# Reading a nanobody interface on TolA

A tryptophan in a loop, beside a helix and a strand, marks the site we examine here. It belongs to our target, the cell envelope integrity protein TolA from an unclassified Mesorhizobium. Every structure and binding verdict that follows comes from computation, with no laboratory measurement behind it.

Here is the target: MHWLMVALSLAVSLVTSDYAAGAESASKQKAATYLSDKLVGCWNIPVSDEFVITRVHISLNRDGSLAAPPKILNPATEPQGKRFNDSAVRAITRCAPFTGLAAYLDSYQVWREITVNFDARVMSSSTQQK

And here is the starting nanobody, numbered sequentially along its chain: QVQLQESGGGLVQAGGSLRLSCTTSGFTLSDYDSSWFRQAPGEEREFVGAIDRYGFYTDYADSVKGRFTISRDNAKNTFYLQMNSLKTEDTAVYYCAAQDGKLNRREEDVDYWGQGTQVTVSS

Structure prediction before any mutation:
């Protein structure tokens, strides 16, 4: 019994240590998954035969509102790219506030600044999945 | 039958670039998050990078951040790892992986694994 309690204590210690590190990473990933699920519904993808990826930095308040205007990290110089850039900013603005982030407030320091990618090629549904 | 098959591995000089592909079948790739892991001889398998099913979020191990880029093309049932500025310490077997609803760095949460492809970076 004494050794089992010591082993249990060590196992709990190791699990809680790994859990704390994994929980912070997993909590950011859960917040990112929530944001992705919201953004897919708000993005009106421009009609184009060329696709431009827009990378956007999002700053968030604890209530899920935007703390600053979305910042495009790879601003396009050509009109078609600018249409994709604008569509990404509109999607973020339309979806805000991201109120579901309230489920992850204990990791706010992790998700308060997040980079998202708008890639229409990923969003294609032309392939019937098996 | 679920299949993930890596391709594009090989021998490359340090400083060079290589692009790995993971072609998938037997499941709906657009319902899954995608990731890459690697294992050097005598080492534990380690996380390299991940991308969520809609492509909005990417995550990278610190050792590859800025050099590696993961992307996906759901119409082709394929996702990719672009590896730039390769170093000899990037030598490993690279595995593609898919997971449902658990976008994190834990290999224990992977639902499906590829067979692996060797990447060898020579000095």
């Amino acid at each position: 019994m004494h050794w089992l309690m010591v082993a249990l204590s060590l196992a709990v210690s190791l699990v809680t240590s790994d859990y704390a590190a994994g929980a912070e990473s997993a909590s950011k990933q859960k917040a990112a998954t929530y944001l992705s699920d919201k953004l897919v519904g708000c993005w009106n993808i421009p009609v184009s035969d060329e696709f431009v990826i827009t990378r956007v930095h999002i700053s968030l308040n604890r209530d899920g509102s935007l703390a600053a205007p979305p910042k495009i990290l790879n601003p396009a110089t050509e009109p078609q790219g600018k249409r994709f850039n604008d569509s990404a900013v509109r999607a973020i603005t339309r979806c805000a506030p991201f109120t579901g982030l309230a489920a992850y407030l204990d990791s706010y320091q992790v998700w308060r600044e997040i980079t998202v990618n708008f890639d229409a090629r990923v969003m294609s549904s032309s392939t019937q999945q098996k | 039958q679920v299949q993930l098959q890596e391709s594009g591995g090989g021998l490359v000089q340090a400083g060079g670039s290589l692009r790995l592909s993971c072609t998938t079948s037997g499941f709906t790739l657009s319902d899954y998050d995608s990731s890459w892991f690697r294992q050097a001889p005598g080492e534990e398998r380690e996380f390299v990078g991940a991308i969520d099913r809609y492509g909005f979020y990417t995550d990278y191990a610190d050792s590859v951040k800025g050099r590696f880029t993961i992307s996906r093309d759901n119409a082709k049932n394929t996702f990719y790892l672009q590896m730039n500025s390769l170093k000899t310490e990037d030598t490993a077997v690279y595995y593609c992986a898919a997971q449902d609803g658990k976008l994190n760095r834990r290999e224990e949460d992977v639902d499906y694994w590829g067979q692996g492809t060797q990447v060898t970076v020579s000095s």

At the outset, the binder's CDR2 loop supplies most contacts. Its Phe56 meets that tryptophan, TolA Trp43, while its Asp52, Tyr54 and Tyr57 lie along the helix. We compare each candidate with the best design so far, called the reference.

## p.Ser30Leu, p.Gly101Pro and p.Leu103Ser

Together, p.Ser30Leu in CDR1 and p.Gly101Pro and p.Leu103Ser in CDR3 are expected to enhance affinity. Leu30 and Pro101 graze TolA Val122 and Thr33, respectively, where their predecessors make no lasting contact. Position 103 loses a backbone hydrogen bond to TolA Gln29, while binder Arg105 settles against that glutamine. We cannot credit any one change, and all three enter the reference.

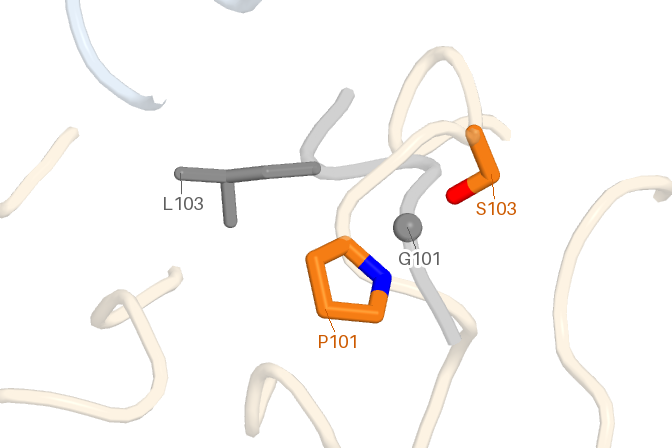
Here p.Leu103Ser and p.Gly101Pro appear with the old binder overlaid on the new pose; old side chains are gray, new ones orange, and target residues, when close enough to draw, blue. In every panel, a dashed line is a polar contact in that particular model; the text goes by what most predictions agree on, which may be fewer bonds.

## p.Arg105Trp

In CDR3, p.Arg105Trp is predicted to stabilize the complex. Arginine both rests against TolA Gln29 and makes a backbone hydrogen bond to it; tryptophan retains only the packing. Its broad, rigid ring may cover the glutamine better than a flexible, charged chain. We carry Trp105 forward.

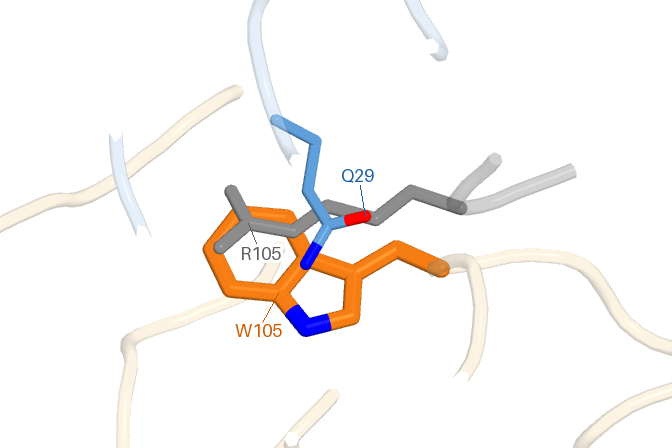
We see p.Arg105Trp beside TolA Gln29.

## p.Gly55Tyr

With p.Gly55Tyr in CDR2, the candidate is less likely to bind, by the model. Glycine only brushes TolA Asn117 and Val122, whereas tyrosine presses against TolA Asp119, Arg121 and Val122. But binder Tyr54 loses its packing with TolA Met123, as do framework Arg72 and Asn74 with TolA Val122. The ring seems to crowd its neighbours, and Gly55 stays.

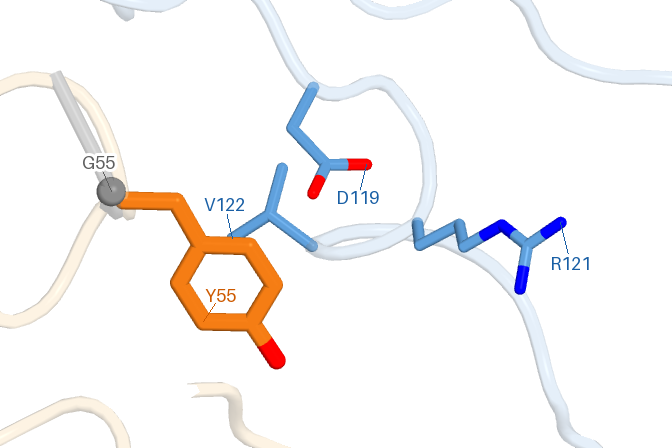
TolA Asp119, Arg121 and Val122 accompany p.Gly55Tyr.

## p.Phe56Leu

Next door, p.Phe56Leu is expected to reduce affinity sharply. Phenylalanine nestles among TolA Ser36, Leu39, Val40, Trp43 and Phe118, with a backbone-to-backbone hydrogen bond to TolA Asn117. Leucine preserves that bond but packs against only Ser36 and Phe118 of the five. It probably underfills this hydrophobic pocket. We keep Phe56.

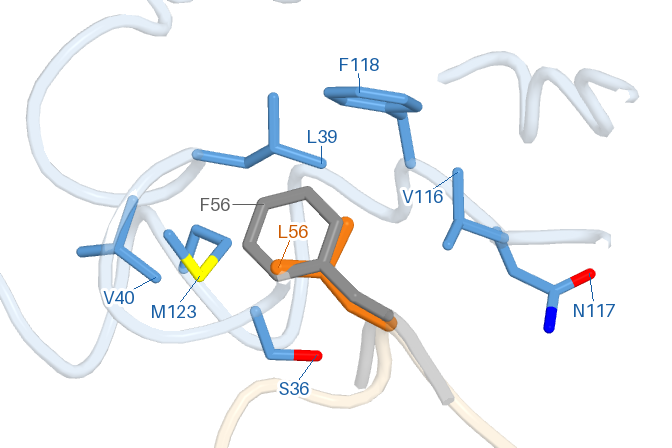
The view of p.Phe56Leu includes TolA Ser36, Leu39, Val40 and Phe118.

## p.Phe56Tyr and p.Asn104Glu

Pairing p.Phe56Tyr with p.Asn104Glu is predicted to destabilize the complex severely. One change adds a hydroxyl to the pocket-filling ring. The other puts a negative charge in CDR3, where asparagine skims TolA Ala26, Gln29 and Lys30. No reliable pose emerges, so contacts cannot apportion the blame. The reference stands.

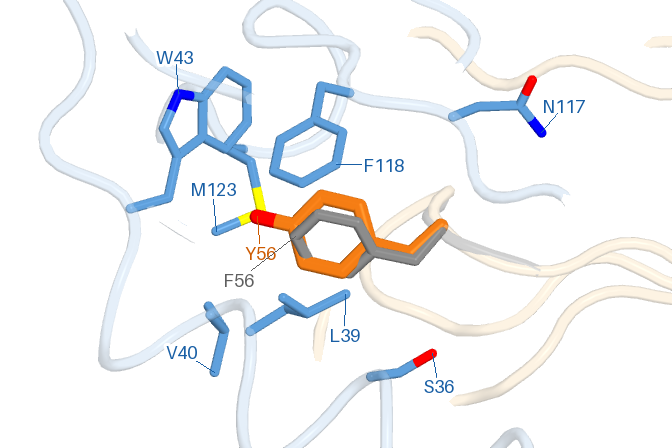
Overlaid on the earlier pose, p.Phe56Tyr appears with TolA Leu39, Val40, Trp43 and Phe118.

## p.Tyr54Thr and p.Phe56Tyr

A candidate carrying p.Tyr54Thr and p.Phe56Tyr is far less likely to bind, by the model. In the reference, Tyr54 covers TolA Ser36, Val40 and Met123, a span threonine may be too short to match. But the new placement is uncertain, and Tyr56 is again present. We adopt neither change.

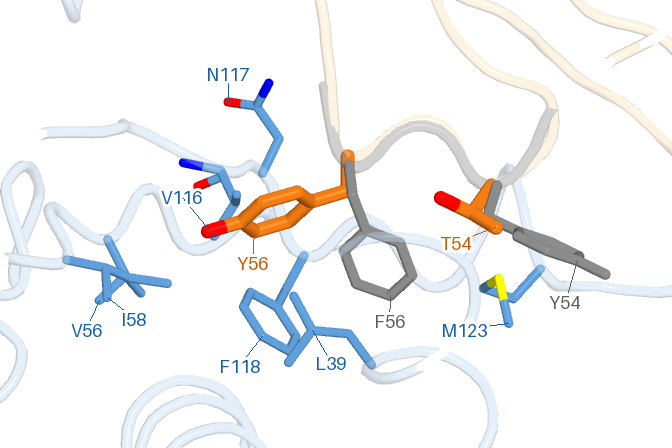
On the earlier pose, p.Tyr54Thr and p.Phe56Tyr are drawn with TolA Leu39, Phe118 and Met123.

## p.Phe56Tyr

Alone, p.Phe56Tyr is expected to reduce affinity greatly, again without a dependable pose. The hydroxyl could therefore account for both preceding losses, leaving the companion changes unjudged. Presumably the pocket around TolA Trp43 accepts neither its extra length and polarity nor leucine's smaller surface. Phenylalanine remains.

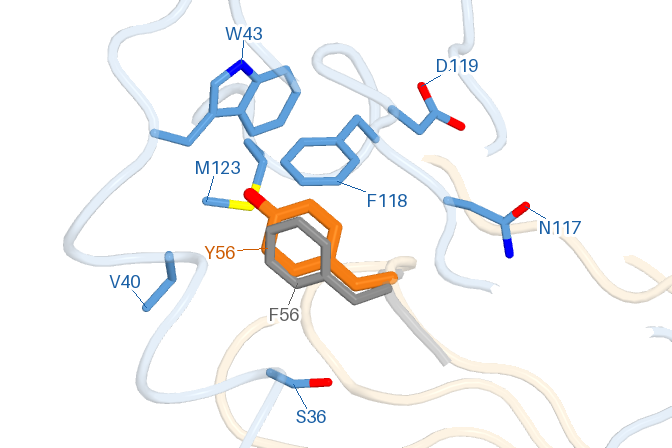
TolA Ser36, Val40, Trp43 and Phe118 frame p.Phe56Tyr, laid onto the earlier pose.

## p.Asp33Pro, p.Gly55Asn and p.Tyr57Trp

The combination of p.Asp33Pro, p.Gly55Asn and p.Tyr57Trp is predicted to destabilize the complex markedly. Asp33 in CDR1 has no persistent target partner, Gly55 makes only glancing contact, and Tyr57 lies against TolA Lys28, Ala32 and Ile114. Proline might distort its loop, or the larger side chains might not fit. Without a trustworthy pose we cannot tell, and the reference holds.

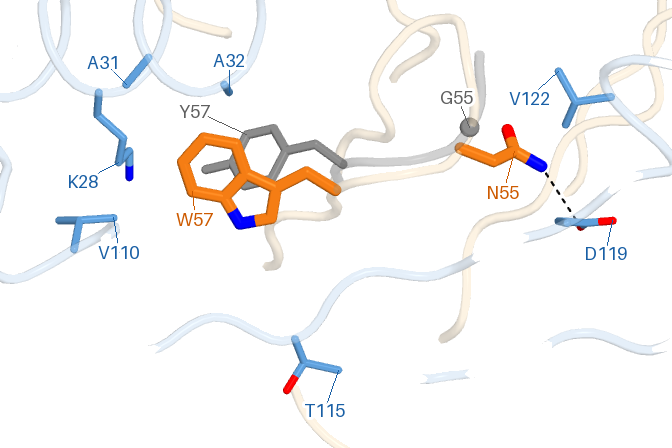
We see p.Tyr57Trp and p.Gly55Asn with TolA Lys28, Ala32, Asp119 and Val122.

## p.Ser103Gly

Back in CDR3, p.Ser103Gly is expected to leave affinity about the same. Serine's light touch on TolA Gln29 becomes a backbone hydrogen bond. Binder Tyr57 also reaches that glutamine, and Phe56 adds a backbone hydrogen bond to TolA Asn117. These gains bring no clear benefit, perhaps because glycine loosens the loop. Ser103 stays.

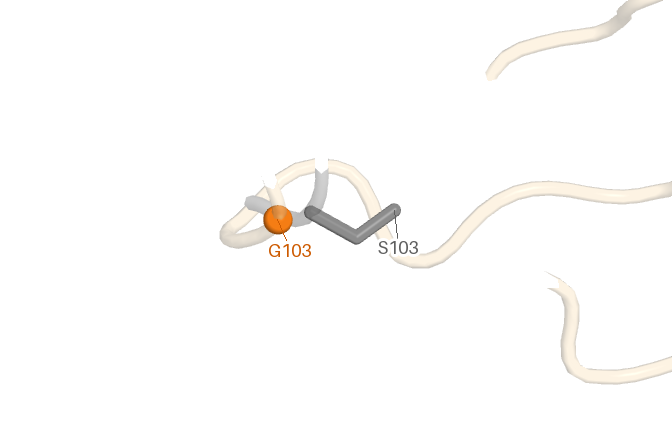
Here p.Ser103Gly appears with no target residue near enough to draw.

## p.Tyr54Val, p.Phe56Leu and p.Tyr57Leu

With p.Tyr54Val, p.Phe56Leu and p.Tyr57Leu, the nanobody is much less likely to bind, by the model. Three CDR2 rings that cover TolA's helix and strand become smaller aliphatic groups, and no convincing pose results. Lost packing is plausible, though Leu56 alone already incurs a large penalty. We set this candidate aside.

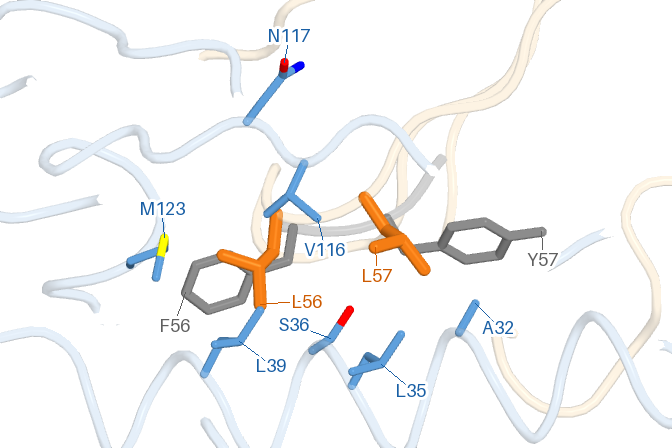
TolA Ala32, Leu35, Ser36 and Leu39 appear with p.Phe56Leu and p.Tyr57Leu.

## p.Leu30Ser and p.Ser34Thr

In CDR1, p.Leu30Ser and p.Ser34Thr are predicted to stabilize the complex. Position 30 gives up its faint contact with TolA Val122, and neither serine nor threonine at 34 steadily touches the target. Binder Phe56 gains a backbone hydrogen bond to TolA Asn117, so the effect may be indirect, through loop positioning. This candidate becomes the reference.

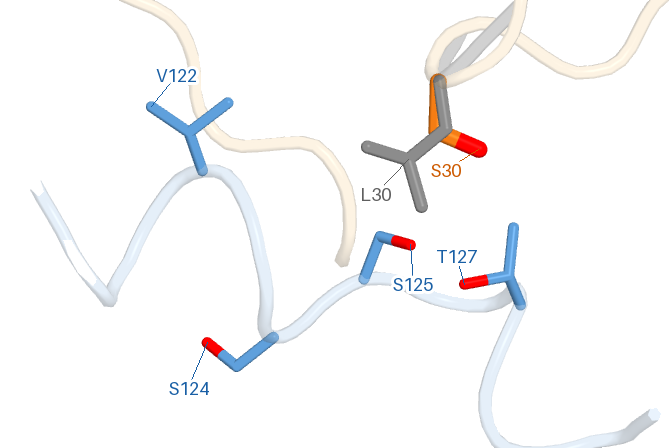
The change p.Leu30Ser is shown with TolA Val122, Ser124, Ser125 and Thr127.

## p.Tyr57Ala

The CDR2 change p.Tyr57Ala is expected to reduce affinity substantially. Tyrosine spans TolA Lys28, Gln29, Ala32 and Ile114; of these, alanine reaches only Ala32. The binder shifts, and new packing between its Phe56 and TolA Val116 does not compensate. The ring apparently braces the binder across helix and strand, and we retain it.

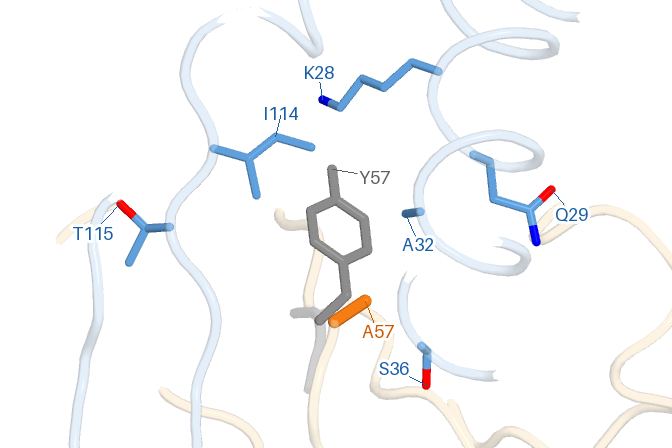
TolA Lys28, Gln29, Ala32 and Ile114 are drawn around p.Tyr57Ala.

## p.Tyr54Leu, p.Tyr57Asn and p.Pro101Ser

Taken together, p.Tyr54Leu, p.Tyr57Asn and p.Pro101Ser are predicted to destabilize the complex greatly. They remove two well-packed CDR2 rings and a CDR3 proline that grazes TolA Gln29 and Thr33. Reduced surface and rigidity could both matter, but the pose is unresolved. The reference is unchanged.

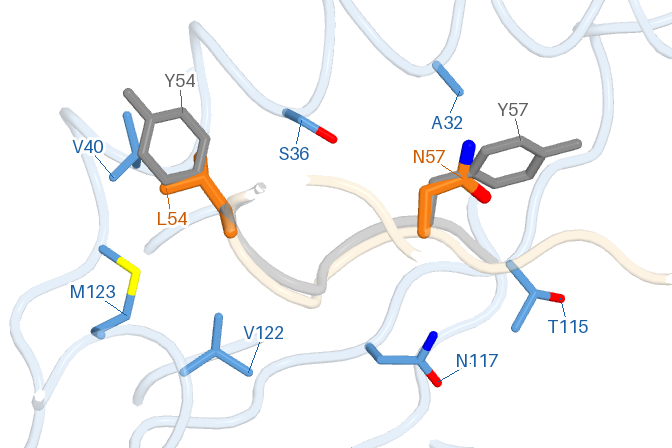
Laid onto the earlier pose, p.Tyr57Asn and p.Tyr54Leu appear with TolA Ala32, Ser36, Val40 and Met123.

## p.Ser30Leu

By itself, p.Ser30Leu leaves the nanobody about as likely to bind, by the model. Leucine restores the light contact with TolA Val122 that serine lacks. This indifference suggests that Thr34 drives the gain from the earlier CDR1 pair. We stay with Ser30.

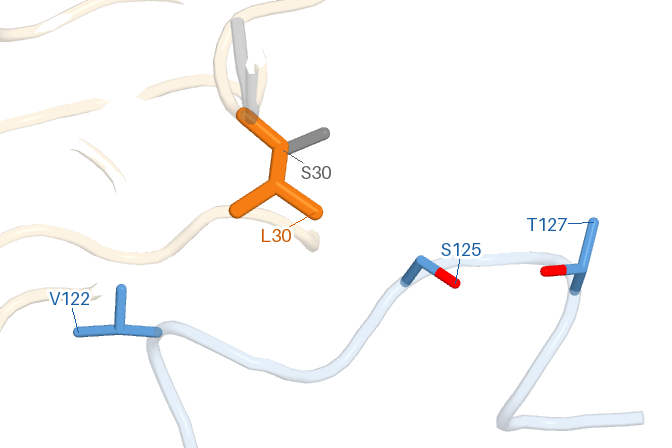
We see p.Ser30Leu with TolA Val122, Ser125 and Thr127.

## p.Asp52Gln, p.Tyr57Phe and p.Asn104Tyr

Combining p.Asp52Gln, p.Tyr57Phe and p.Asn104Tyr is expected to reduce affinity. Position 52 switches its hydrogen bond from TolA Ser36 to Thr33. The ring at 57 trades TolA Lys28 and Gln29 for Leu35, Ser36 and Val116, while Tyr104 leans on TolA Ala26 and Lys30. However, binder Arg53 loses its salt bridge to TolA Asp37, and Phe56 loses one hydrogen bond to TolA Asn117. Those polar losses may outweigh the added packing. None of the three is kept.

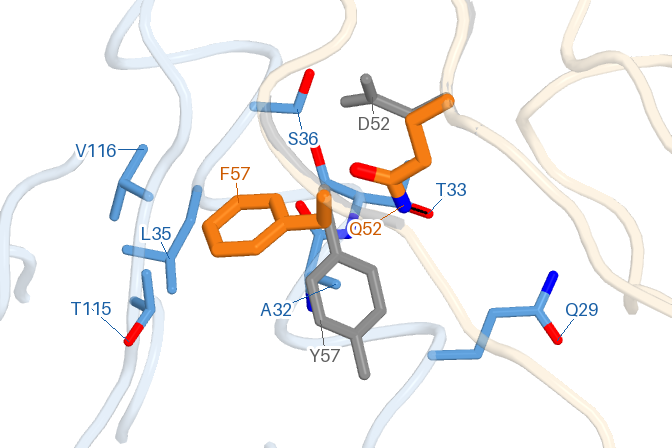
TolA Thr33, Leu35, Ser36 and Val116 accompany p.Tyr57Phe and p.Asp52Gln.

## What TolA asks of a binder

The best design carries p.Ser34Thr, p.Gly101Pro, p.Leu103Ser and p.Arg105Trp. By the model, it is far more likely to bind than the start, and its interface is confidently predicted.

Its sequence is: QVQLQESGGGLVQAGGSLRLSCTTSGFTLSDYDTSWFRQAPGEEREFVGAIDRYGFYTDYADSVKGRFTISRDNAKNTFYLQMNSLKTEDTAVYYCAAQDPKSNWREEDVDYWGQGTQVTVSS

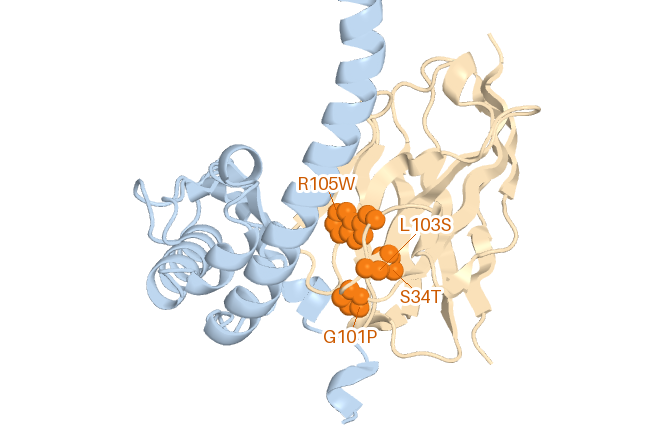
The whole complex shows TolA in pale blue and the binder in pale orange, with side chains that differ from the start as orange spheres.

The predictions favor an aromatic CDR2: phenylalanine at 56 in the hydrophobic pocket by TolA Trp43, and tyrosine at 57 bridging helix and strand. Tyr54 covers TolA Val40 and Met123, although no candidate tests it alone. Around these rings, the favored design keeps Asp52 hydrogen-bonded to TolA Ser36 and Arg53 paired with TolA Asp37.

Beyond CDR2, the predictions prefer tryptophan at 105 against TolA Gln29 and probably threonine at 34, while positions 30 and 103 allow some latitude. They argue against a bulky ring at 55, leucine or tyrosine at 56, and stripping the ring from 57.